# Mutating a nanobody against a Delftia SMI1/KNR4 family protein

The target is an SMI1/KNR4 family protein from Delftia.

Target sequence: MNVLDLLGKYKNIRDAEIPKLGPHRIEKSIPYSGGIMTFEPGFSRPISPMLKKRFEFCSTWDNAYLSQKWLSIDEINNWENDEKINEWVNLRKENSYDGDPLEDYPMRNLAIFAINPYEPEEIYLVWDEGRLEPRVWHYFGAEFYRFNSFRRFLLYINGMMDDADTVREVI

Starting nanobody binder, numbered sequentially along the chain: QVQLQESGGGLVQAGGSLRLSCAASGNVDIGGPSGWYRQAPGKEREFVAAIGYLGGTAYADSVKGRFTISRDNAKNTVYLQMNSLKPEDTAVYYCASGFLRYWGQGTQVTVSS

In silico complex, binder last:
């Protein structure tokens, strides 16, 4: 399944979870230009093929999972002016360790993808040198979990990776 | 299929304690991120506590210092120790595991004044 198929599948799973997790909102895709702004001001990364599909599917996805908000590209590219995003990123930088992305990667290799206003949870895009597709790093439960690509993250949230395989990949 | 079963809920007076358990069965490895959430009538489900693969823990501000999450890998079980309970802790408590993909049916906690 490609990225669009996996996004559509997850939307169907999330629709079935409305009685348990409350409603969610998907905003219509909007045109954009340029790349994805990193945490280094003025430095953007090219939008990769997988991320193009992500932003073609929708702009903002509110309450994608338990108040998790997947940000539009405009929101990502305006991160410097968002007090909440700055608060969470600074908190993670202050508490970073060897082996987490905010410690191990330069700011030009990091971008925000999702936030949660109600619990300590974020999702980051992290570019290794020489790679167009970023990895996905999920901060949850006071720990970071790495997914080797956006497609792999989508496989996981769709329940298409068992827990043992997930641990081997992300830890 | 993954099954999670909560137990340990009930009626308790304010200031009391309860210990919730979440037993996992099937091929679920509770070593992945697990957590407790709660839902009071007419409210959205809210975060209570989480425990990560490496044992890191996180708590909602409203429960810090009163609640403790822990895990027993040998029993494939996650616990929530709830001390100094308040009426506002009254809710159905749900456990989640497998990076929050799997949920239990919930256990009622009622704290009387």
């Amino acid at each position: 399944m490609n990225v669009l198929d996996l996004l559509g599948k997850y939307k169907n799973i999330r629709d079935a979870e409305i009685p348990k997790l409350g409603p969610h909102r998907i905003e219509k895709s909007i045109p954009y230009s340029g790349g994805i702004m990193t945490f280094e001001p003025g430095f953007s990364r090219p939008i990769s093929p997988m991320l193009k599909k992500r932003f073609e599917f929708c702009s903002t996805w509110d309450n994608a999972y338990l108040s998790q908000k997947w940000l539009s590209i405009d929101e990502i590219n305006n991160w410097e002016n968002d007090e909440k995003i700055n608060e969470w990123v600074n908190l993670r930088k202050e508490n970073s360790y060897d082996g987490d992305p905010l410690e191990d990667y330069p700011m030009r290799n990091l971008a925000i993808f999702a936030i949660n206003p109600y619990e300590p949870e974020e999702i980051y895009l992290v570019w290794d040198e020489g790679r167009l597709e970023p990895r996905v790093w999920h901060y949850f439960g006071a720990e970071f979990y790495r997914f080797n690509s956006f497609r792999r993250f989508l496989l996981y949230i769709n329940g298409m990776m068992d827990d043992a395989d997930t641990v081997r990949e992300v830890i | 299929q993954v099954q999670l079963q909560e137990s340990g809920g009930g009626l308790v007076q304010a200031g009391g304690s309860l210990r919730l358990s979440c037993a996992a069965s099937g091929n679920v490895d509770i070593g992945g991120p697990s957590g407790w959430y709660r839902q009071a009538p007419g409210k959205e489900r809210e975060f209570v506590a989480a425990i990560g693969y490496l044992g890191g823990t996180a708590y909602a501000d409203s429960v810090k210092g009163r609640f403790t999450i822990s895990r027993d890998n040998a029993k494939n079980t996650v616990y929530l120790q709830m001390n100094s309970l308040k009426p506002e802790d009254t809710a159905v408590y749900y456990c989640a595991s497998g990076f929050l993909r799997y949920w239990g049916q919930g256990t009622q906690v009622t704290v009387s004044s």

Every structure and binding outcome here is predicted by computation rather than measured.

## 1. P33L and G52E

The binder's Pro33, in CDR1, rests against target Phe140 and Tyr145, while Gly52, in CDR2, grazes target Gly141, Glu143 and Tyr145. The P33L/G52E mutant is predicted to grip the target far less tightly, so the starting sequence remains the working design. No reliable binding mode emerges. Glutamate may crowd the site or repel target Glu143, but either mutation could be responsible.

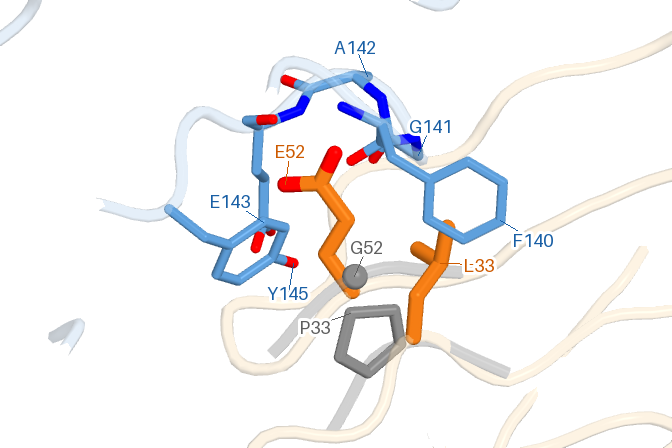
G52E and P33L overlaid on the earlier pose, with old side chains gray, new ones orange, and target residues, including Phe140, Glu143 and Tyr145, blue. These views use one predicted model apiece and draw its polar contacts as dashes; a bond that most other predictions lack is treated as absent in the text.

## 2. D29N and G56K

Asp29 in CDR1 only brushes target Asp163, and Gly56 in CDR2 hydrogen-bonds through its backbone to target Glu143. The binder with D29N and G56K is expected to bind far less avidly than the working design and is dropped. Its placement is uncertain. Lysine might seem a good partner for a glutamate, but it may be too long to fit here.

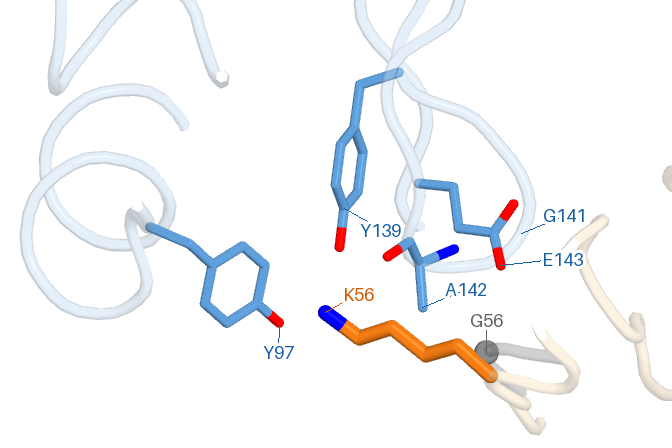
G56K overlaid on the earlier pose, near target Tyr97, Tyr139 and Glu143.

## 3. L54N

Leu54 in CDR2 lies against target Glu143 and bonds to it through the backbone. There is reason to expect that L54N makes binding much weaker, so leucine stays. The mutant cannot be placed confidently. Asparagine is similar in size but polar, which suggests that leucine's nonpolar surface matters.

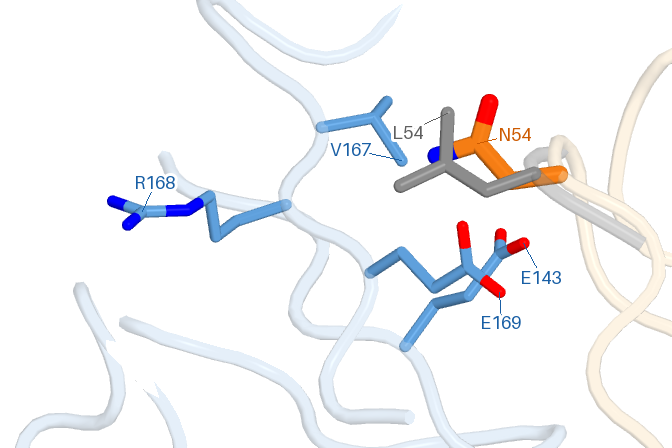
L54N with target Glu143, Val167, Arg168 and Glu169.

## 4. G52S and G56Y

Both CDR2 glycines sit by target Glu143, Gly52 touching it lightly and Gly56 making a backbone hydrogen bond. With G52S and G56Y in place, predicted binding falls sharply, and neither is kept. The modelled complex is unreliable. Glycine permits close approach and unusual backbone angles, and either new side chain could interfere with that.

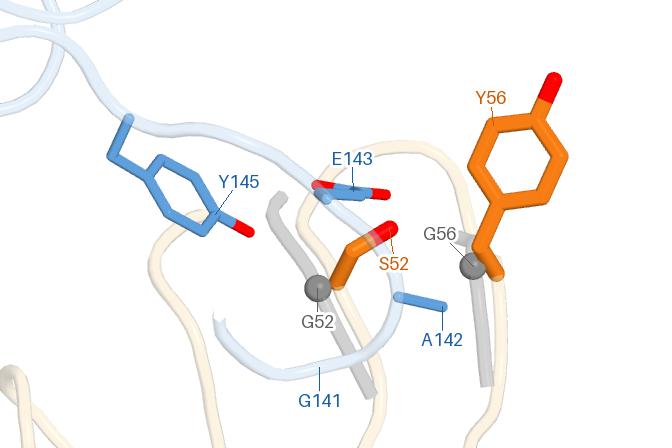
G52S and G56Y overlaid on the earlier pose, beside target Gly141, Ala142, Glu143 and Tyr145.

## 5. G55S and G98L

Gly55 in CDR2 makes a backbone hydrogen bond to target Glu143, and Gly98 in CDR3 makes one to target Tyr156. With G55S and G98L, the binder's modelled hold on the target tightens, and this mutant becomes the working design.

Ser55 keeps the bond to Glu143. Leu98 now bonds through its backbone to target Tyr65 and leans on target Phe140. Elsewhere, binder Arg101 gains packing and a hydrogen bond with target Tyr10, although it also nears the like charge of target Arg14. Binder Tyr53, Phe99 and Leu100 lose contact with target Val167, Thr166 and Phe140, respectively. Covering an aromatic ring with leucine plausibly helps, but neither mutation is tested alone.

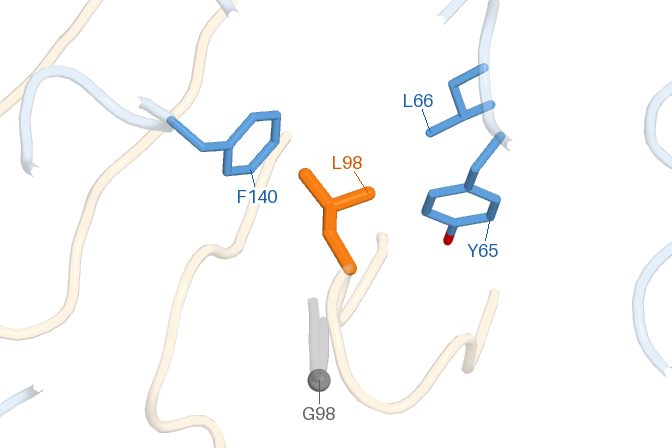
G98L, with the two binders superimposed, beside target Tyr65, Leu66 and Phe140.

## 6. L100Y

Leu100 in CDR3 now has no consistent contact with the target. The L100Y mutant is predicted to be a far worse binder than the working design and is set aside. It has no dependable pose, and leucine's contacts do not explain the loss.

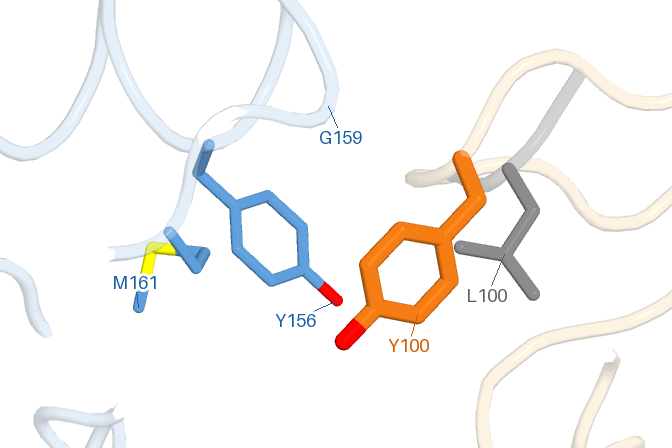
L100Y with target Tyr156, Gly159 and Met161.

## 7. F99L and R101N

In CDR3, Phe99 nestles against target His138, Tyr145 and Tyr156. Binder Arg101 lies against target Tyr10 and Tyr65, hydrogen-bonds to Tyr10, and forms a salt bridge with Glu17 while sitting near Arg14. The F99L/R101N form is computed to grip far less tightly and is discarded. Its contacts cannot be read reliably, but leucine lacks the aromatic ring and asparagine lacks arginine's reach and charge, and either loss could be costly.

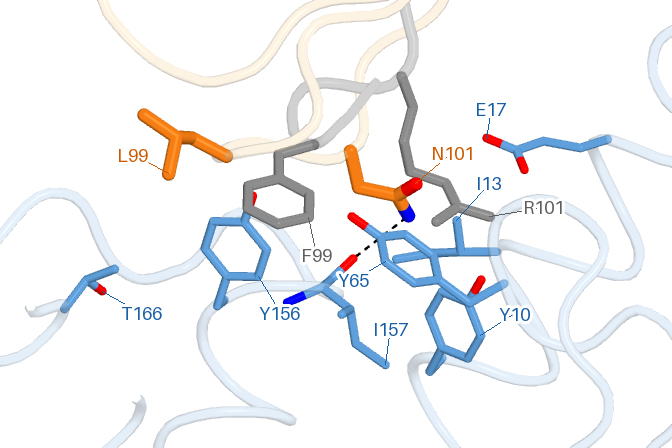
F99L and R101N with target Tyr10, Glu17, Tyr65 and Tyr156.

## 8. I30R

Ile30 in CDR1 makes no lasting contact with the target. The binder with I30R is expected to bind far less avidly than the working design, so isoleucine stays. No clear binding mode is found, and the contacts offer no explanation. Isoleucine may help shape its own loop.

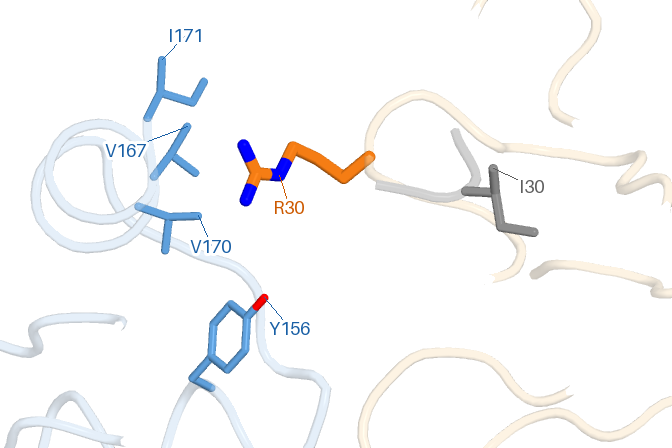
I30R overlaid on the earlier pose, with target Tyr156, Val167, Val170 and Ile171.

## 9. G52Y and L98M

Binder Gly52 skims target Gly141, Glu143 and Tyr145, while binder Leu98 touches target Phe140 and bonds through its backbone to Tyr65. There is reason to expect that G52Y with L98M makes binding much weaker, and both are dropped. The pose is uncertain. A tyrosine ring probably needs more room than position 52 offers, though methionine may contribute too.

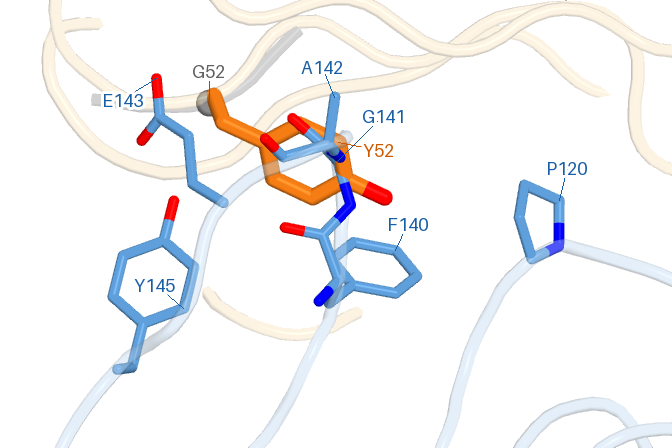
G52Y overlaid on the earlier pose, near target Phe140, Gly141, Glu143 and Tyr145.

## 10. P33N and R101S

Binder Pro33 sits against target Phe140 and Tyr145, and binder Arg101 engages target Tyr10, Glu17 and Tyr65. With P33N and R101S in place, computed binding falls steeply, and the working design stands. No trustworthy complex results. Asparagine may suit the aromatic patch poorly, and serine cannot form the salt bridge, but their effects cannot be separated.

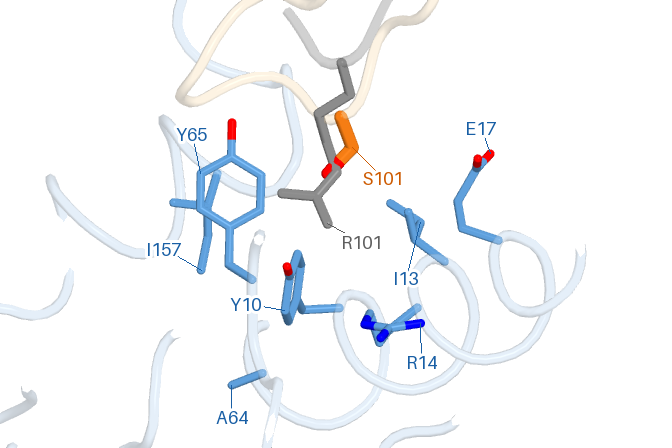
R101S with target Tyr10, Arg14, Glu17 and Tyr65.

## 11. Y53M

Tyr53 in CDR2 makes backbone hydrogen bonds to target Glu143 and Tyr145 and rests against Tyr145 and Val170. With Y53M, the predicted hold on the target tightens, and the mutation joins the working design.

Met53 keeps the backbone bonds and the packing with target Tyr145, but no longer touches Val170. A ring is evidently unnecessary here. Flexible methionine may settle more comfortably against the target, although no new contact accounts for the gain.

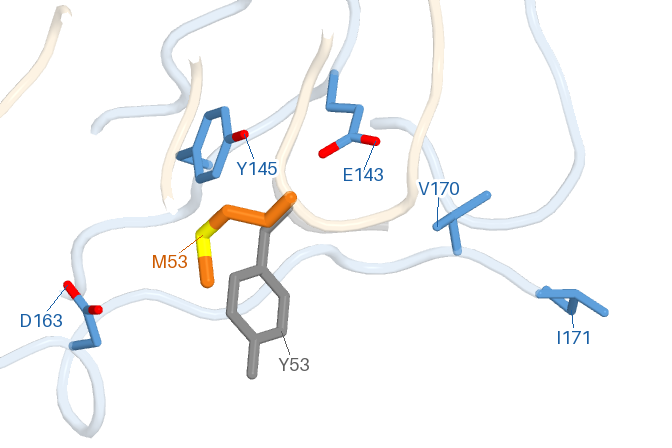
Y53M with target Glu143, Tyr145 and Val170.

## 12. G56R and T57I

In CDR2, the Gly56 backbone bonds to target Glu143, and Thr57 just reaches target Ala142. The G56R/T57I mutant is predicted to be a far worse binder than the working design and is not kept. Its position on the target is unresolved. Arginine, like lysine and tyrosine before it, may be too large for position 56, though each comes with another mutation.

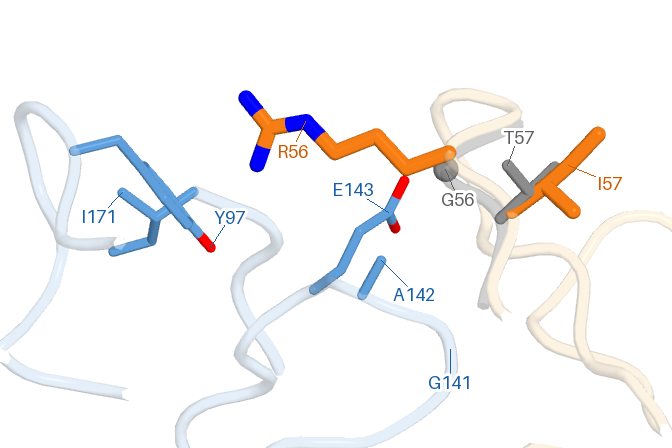
G56R and T57I with target Tyr97, Ala142 and Glu143.

## 13. G52N and S55D

Binder Gly52 now shares a backbone-to-backbone hydrogen bond with target Gly141, and the backbone of binder Ser55 bonds to target Glu143. The G52N/S55D form is modelled as gripping far less tightly and is discarded. It finds no convincing pose. Asparagine could push the backbones apart, or aspartate could repel Glu143.

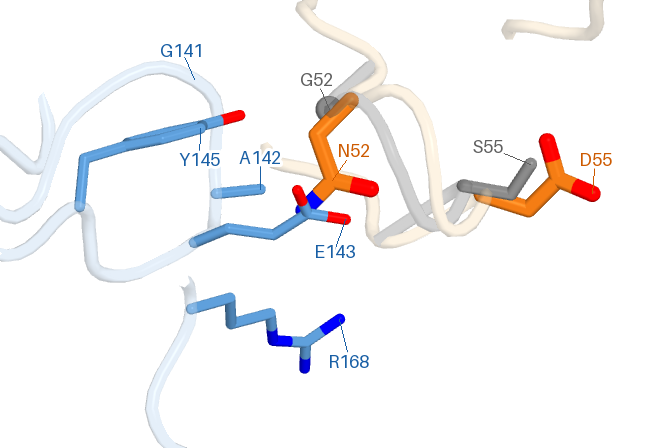
G52N and S55D overlaid on the earlier pose, near target Gly141, Glu143 and Arg168.

## 14. G56S and L98V

Binder Gly56 has its backbone bond to target Glu143, while binder Leu98 contacts target Tyr65 and Phe140. The binder with G56S and L98V is expected to bind more avidly than the working design and replaces it.

Ser56 keeps the backbone bond, adds a side-chain hydrogen bond to target Glu143, and fits against Ala142 and Glu143. Val98 preserves leucine's contacts. Binder Ala50 gains contact with target Phe140, and framework Arg45 bonds to the backbone of target Lys20 and touches Leu21. The bond between binder Gly52 and target Gly141 is lost. Serine seems small enough to fit while offering the glutamate a hydroxyl, but valine may share the credit.

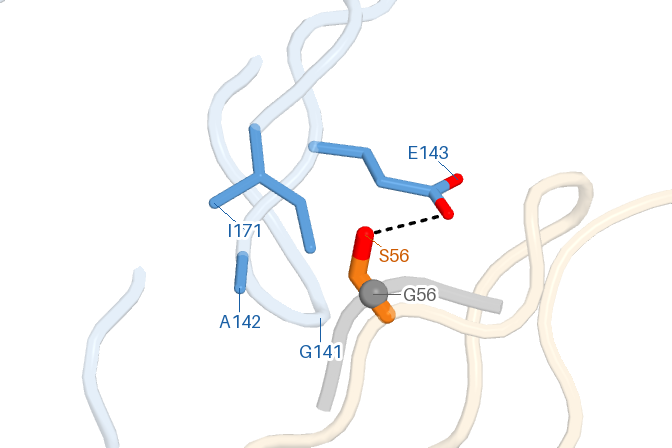
G56S with target Gly141, Ala142, Glu143 and Ile171.

## 15. A58N

Ala58 in CDR2 lies against target Gly141. There is reason to expect that A58N makes binding much weaker, so alanine stays. The mutant's placement is doubtful. Touching a glycine means approaching the target's backbone closely, which probably suits a methyl group better than a larger, polar amide.

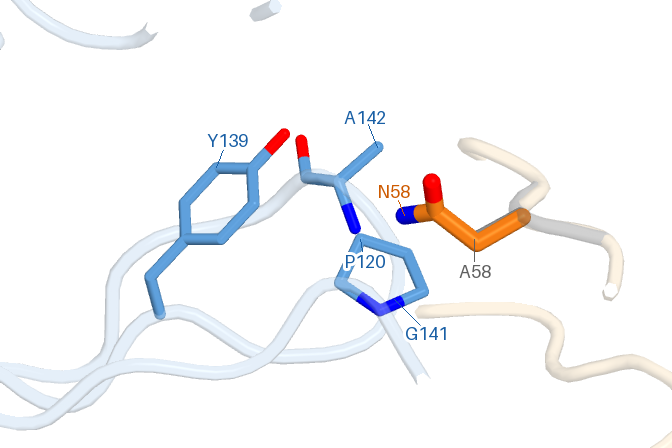
A58N overlaid on the earlier pose, with target Pro120, Tyr139, Gly141 and Ala142.

## 16. V98M

Val98 in CDR3 touches target Phe140 and makes a backbone hydrogen bond to target Tyr65. With V98M in place, predicted binding falls sharply, and valine is retained.

Met98 spreads across target Tyr65, His138 and Phe140 but loses the backbone bond. Binder Trp103 also loses its hydrogen bond to Tyr65, and binder Phe99 loses contact with Phe140. In exchange, binder Tyr37 touches target Glu119, binder Arg45 bonds to the backbone of target Leu21, and the backbone of binder Ser97 bonds to Tyr65. The longer side chain seems to disturb its neighbours' fit, at a cost that the new contacts do not repay.

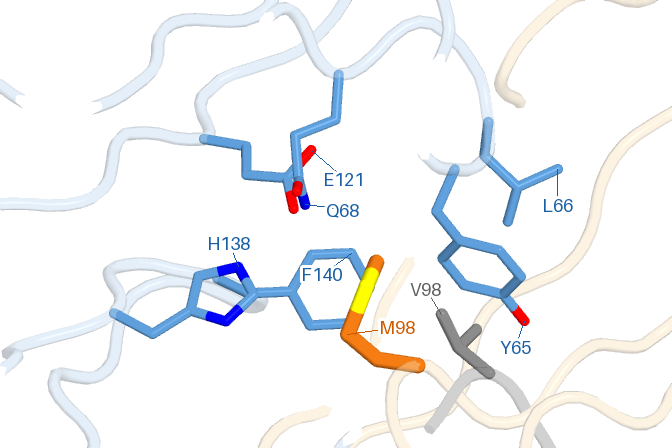
V98M with target Tyr65, Leu66, His138 and Phe140.

## 17. G52I and L54I

Binder Gly52 lightly touches target Gly141, Glu143 and Tyr145. Binder Leu54 lies against target Glu143, Arg168 and Val170, with a backbone bond to Glu143. With G52I and L54I, the computed hold loosens greatly, and neither is kept. No reliable pose emerges. Isoleucine branches next to the backbone and could crowd either position.

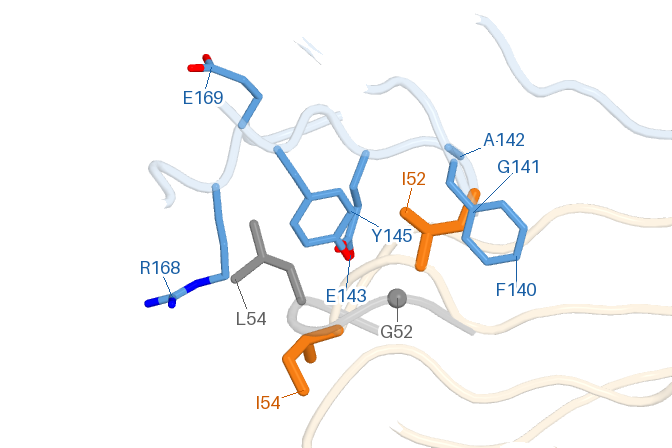
G52I and L54I overlaid on the earlier pose, near target Gly141, Glu143, Tyr145 and Arg168.

## What the predictions favor

The best design carries Y53M, G55S, G56S and G98V. It is predicted to bind far better than the starting nanobody, and its interface is modelled with confidence.

Final sequence: QVQLQESGGGLVQAGGSLRLSCAASGNVDIGGPSGWYRQAPGKEREFVAAIGMLSSTAYADSVKGRFTISRDNAKNTVYLQMNSLKPEDTAVYYCASVFLRYWGQGTQVTVSS

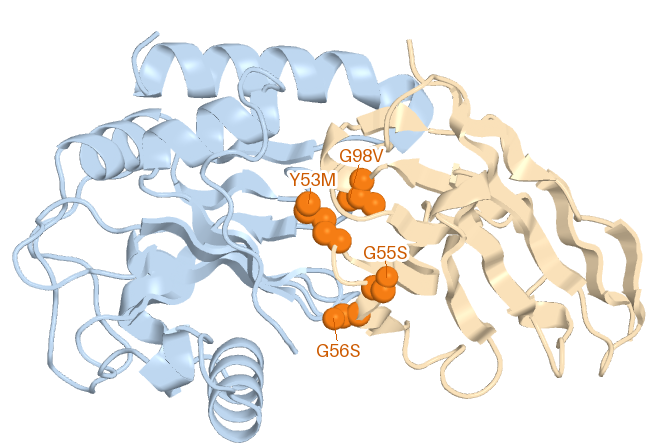
The whole final complex, with the target pale blue, the binder pale orange, and side chains that differ from the start as orange spheres.

The predictions favor a CDR2 that lies close along target residues 141 to 145, with the backbone of binder positions 53 to 56 hydrogen-bonded to Glu143. They prefer methionine to tyrosine at 53, nonpolar leucine at 54, and small residues around them: Gly52, Ser55, Ser56 and Ala58.

The target's aromatic surface appears to want well-fitted nonpolar partners. Binder Pro33, Ala50 and Val98 meet target Phe140, while binder Phe99 sits among target His138, Phe140, Tyr145 and Tyr156. The binder's long, positive Arg101 reaches target Tyr10 and Glu17. Framework Tyr37, Arg45, Phe47 and Trp103 complete the interface, though no mutant tests them.

The clearest things to avoid, each predicted to be costly alone, are asparagine at binder position 54 or 58, methionine at 98, arginine at 30 and tyrosine at 100. The last two warn that a residue without steady target contacts is not necessarily free to change. Less directly, the paired mutations argue against any side chain at 52, a large one at 56, and replacing Pro33, Phe99 or Arg101.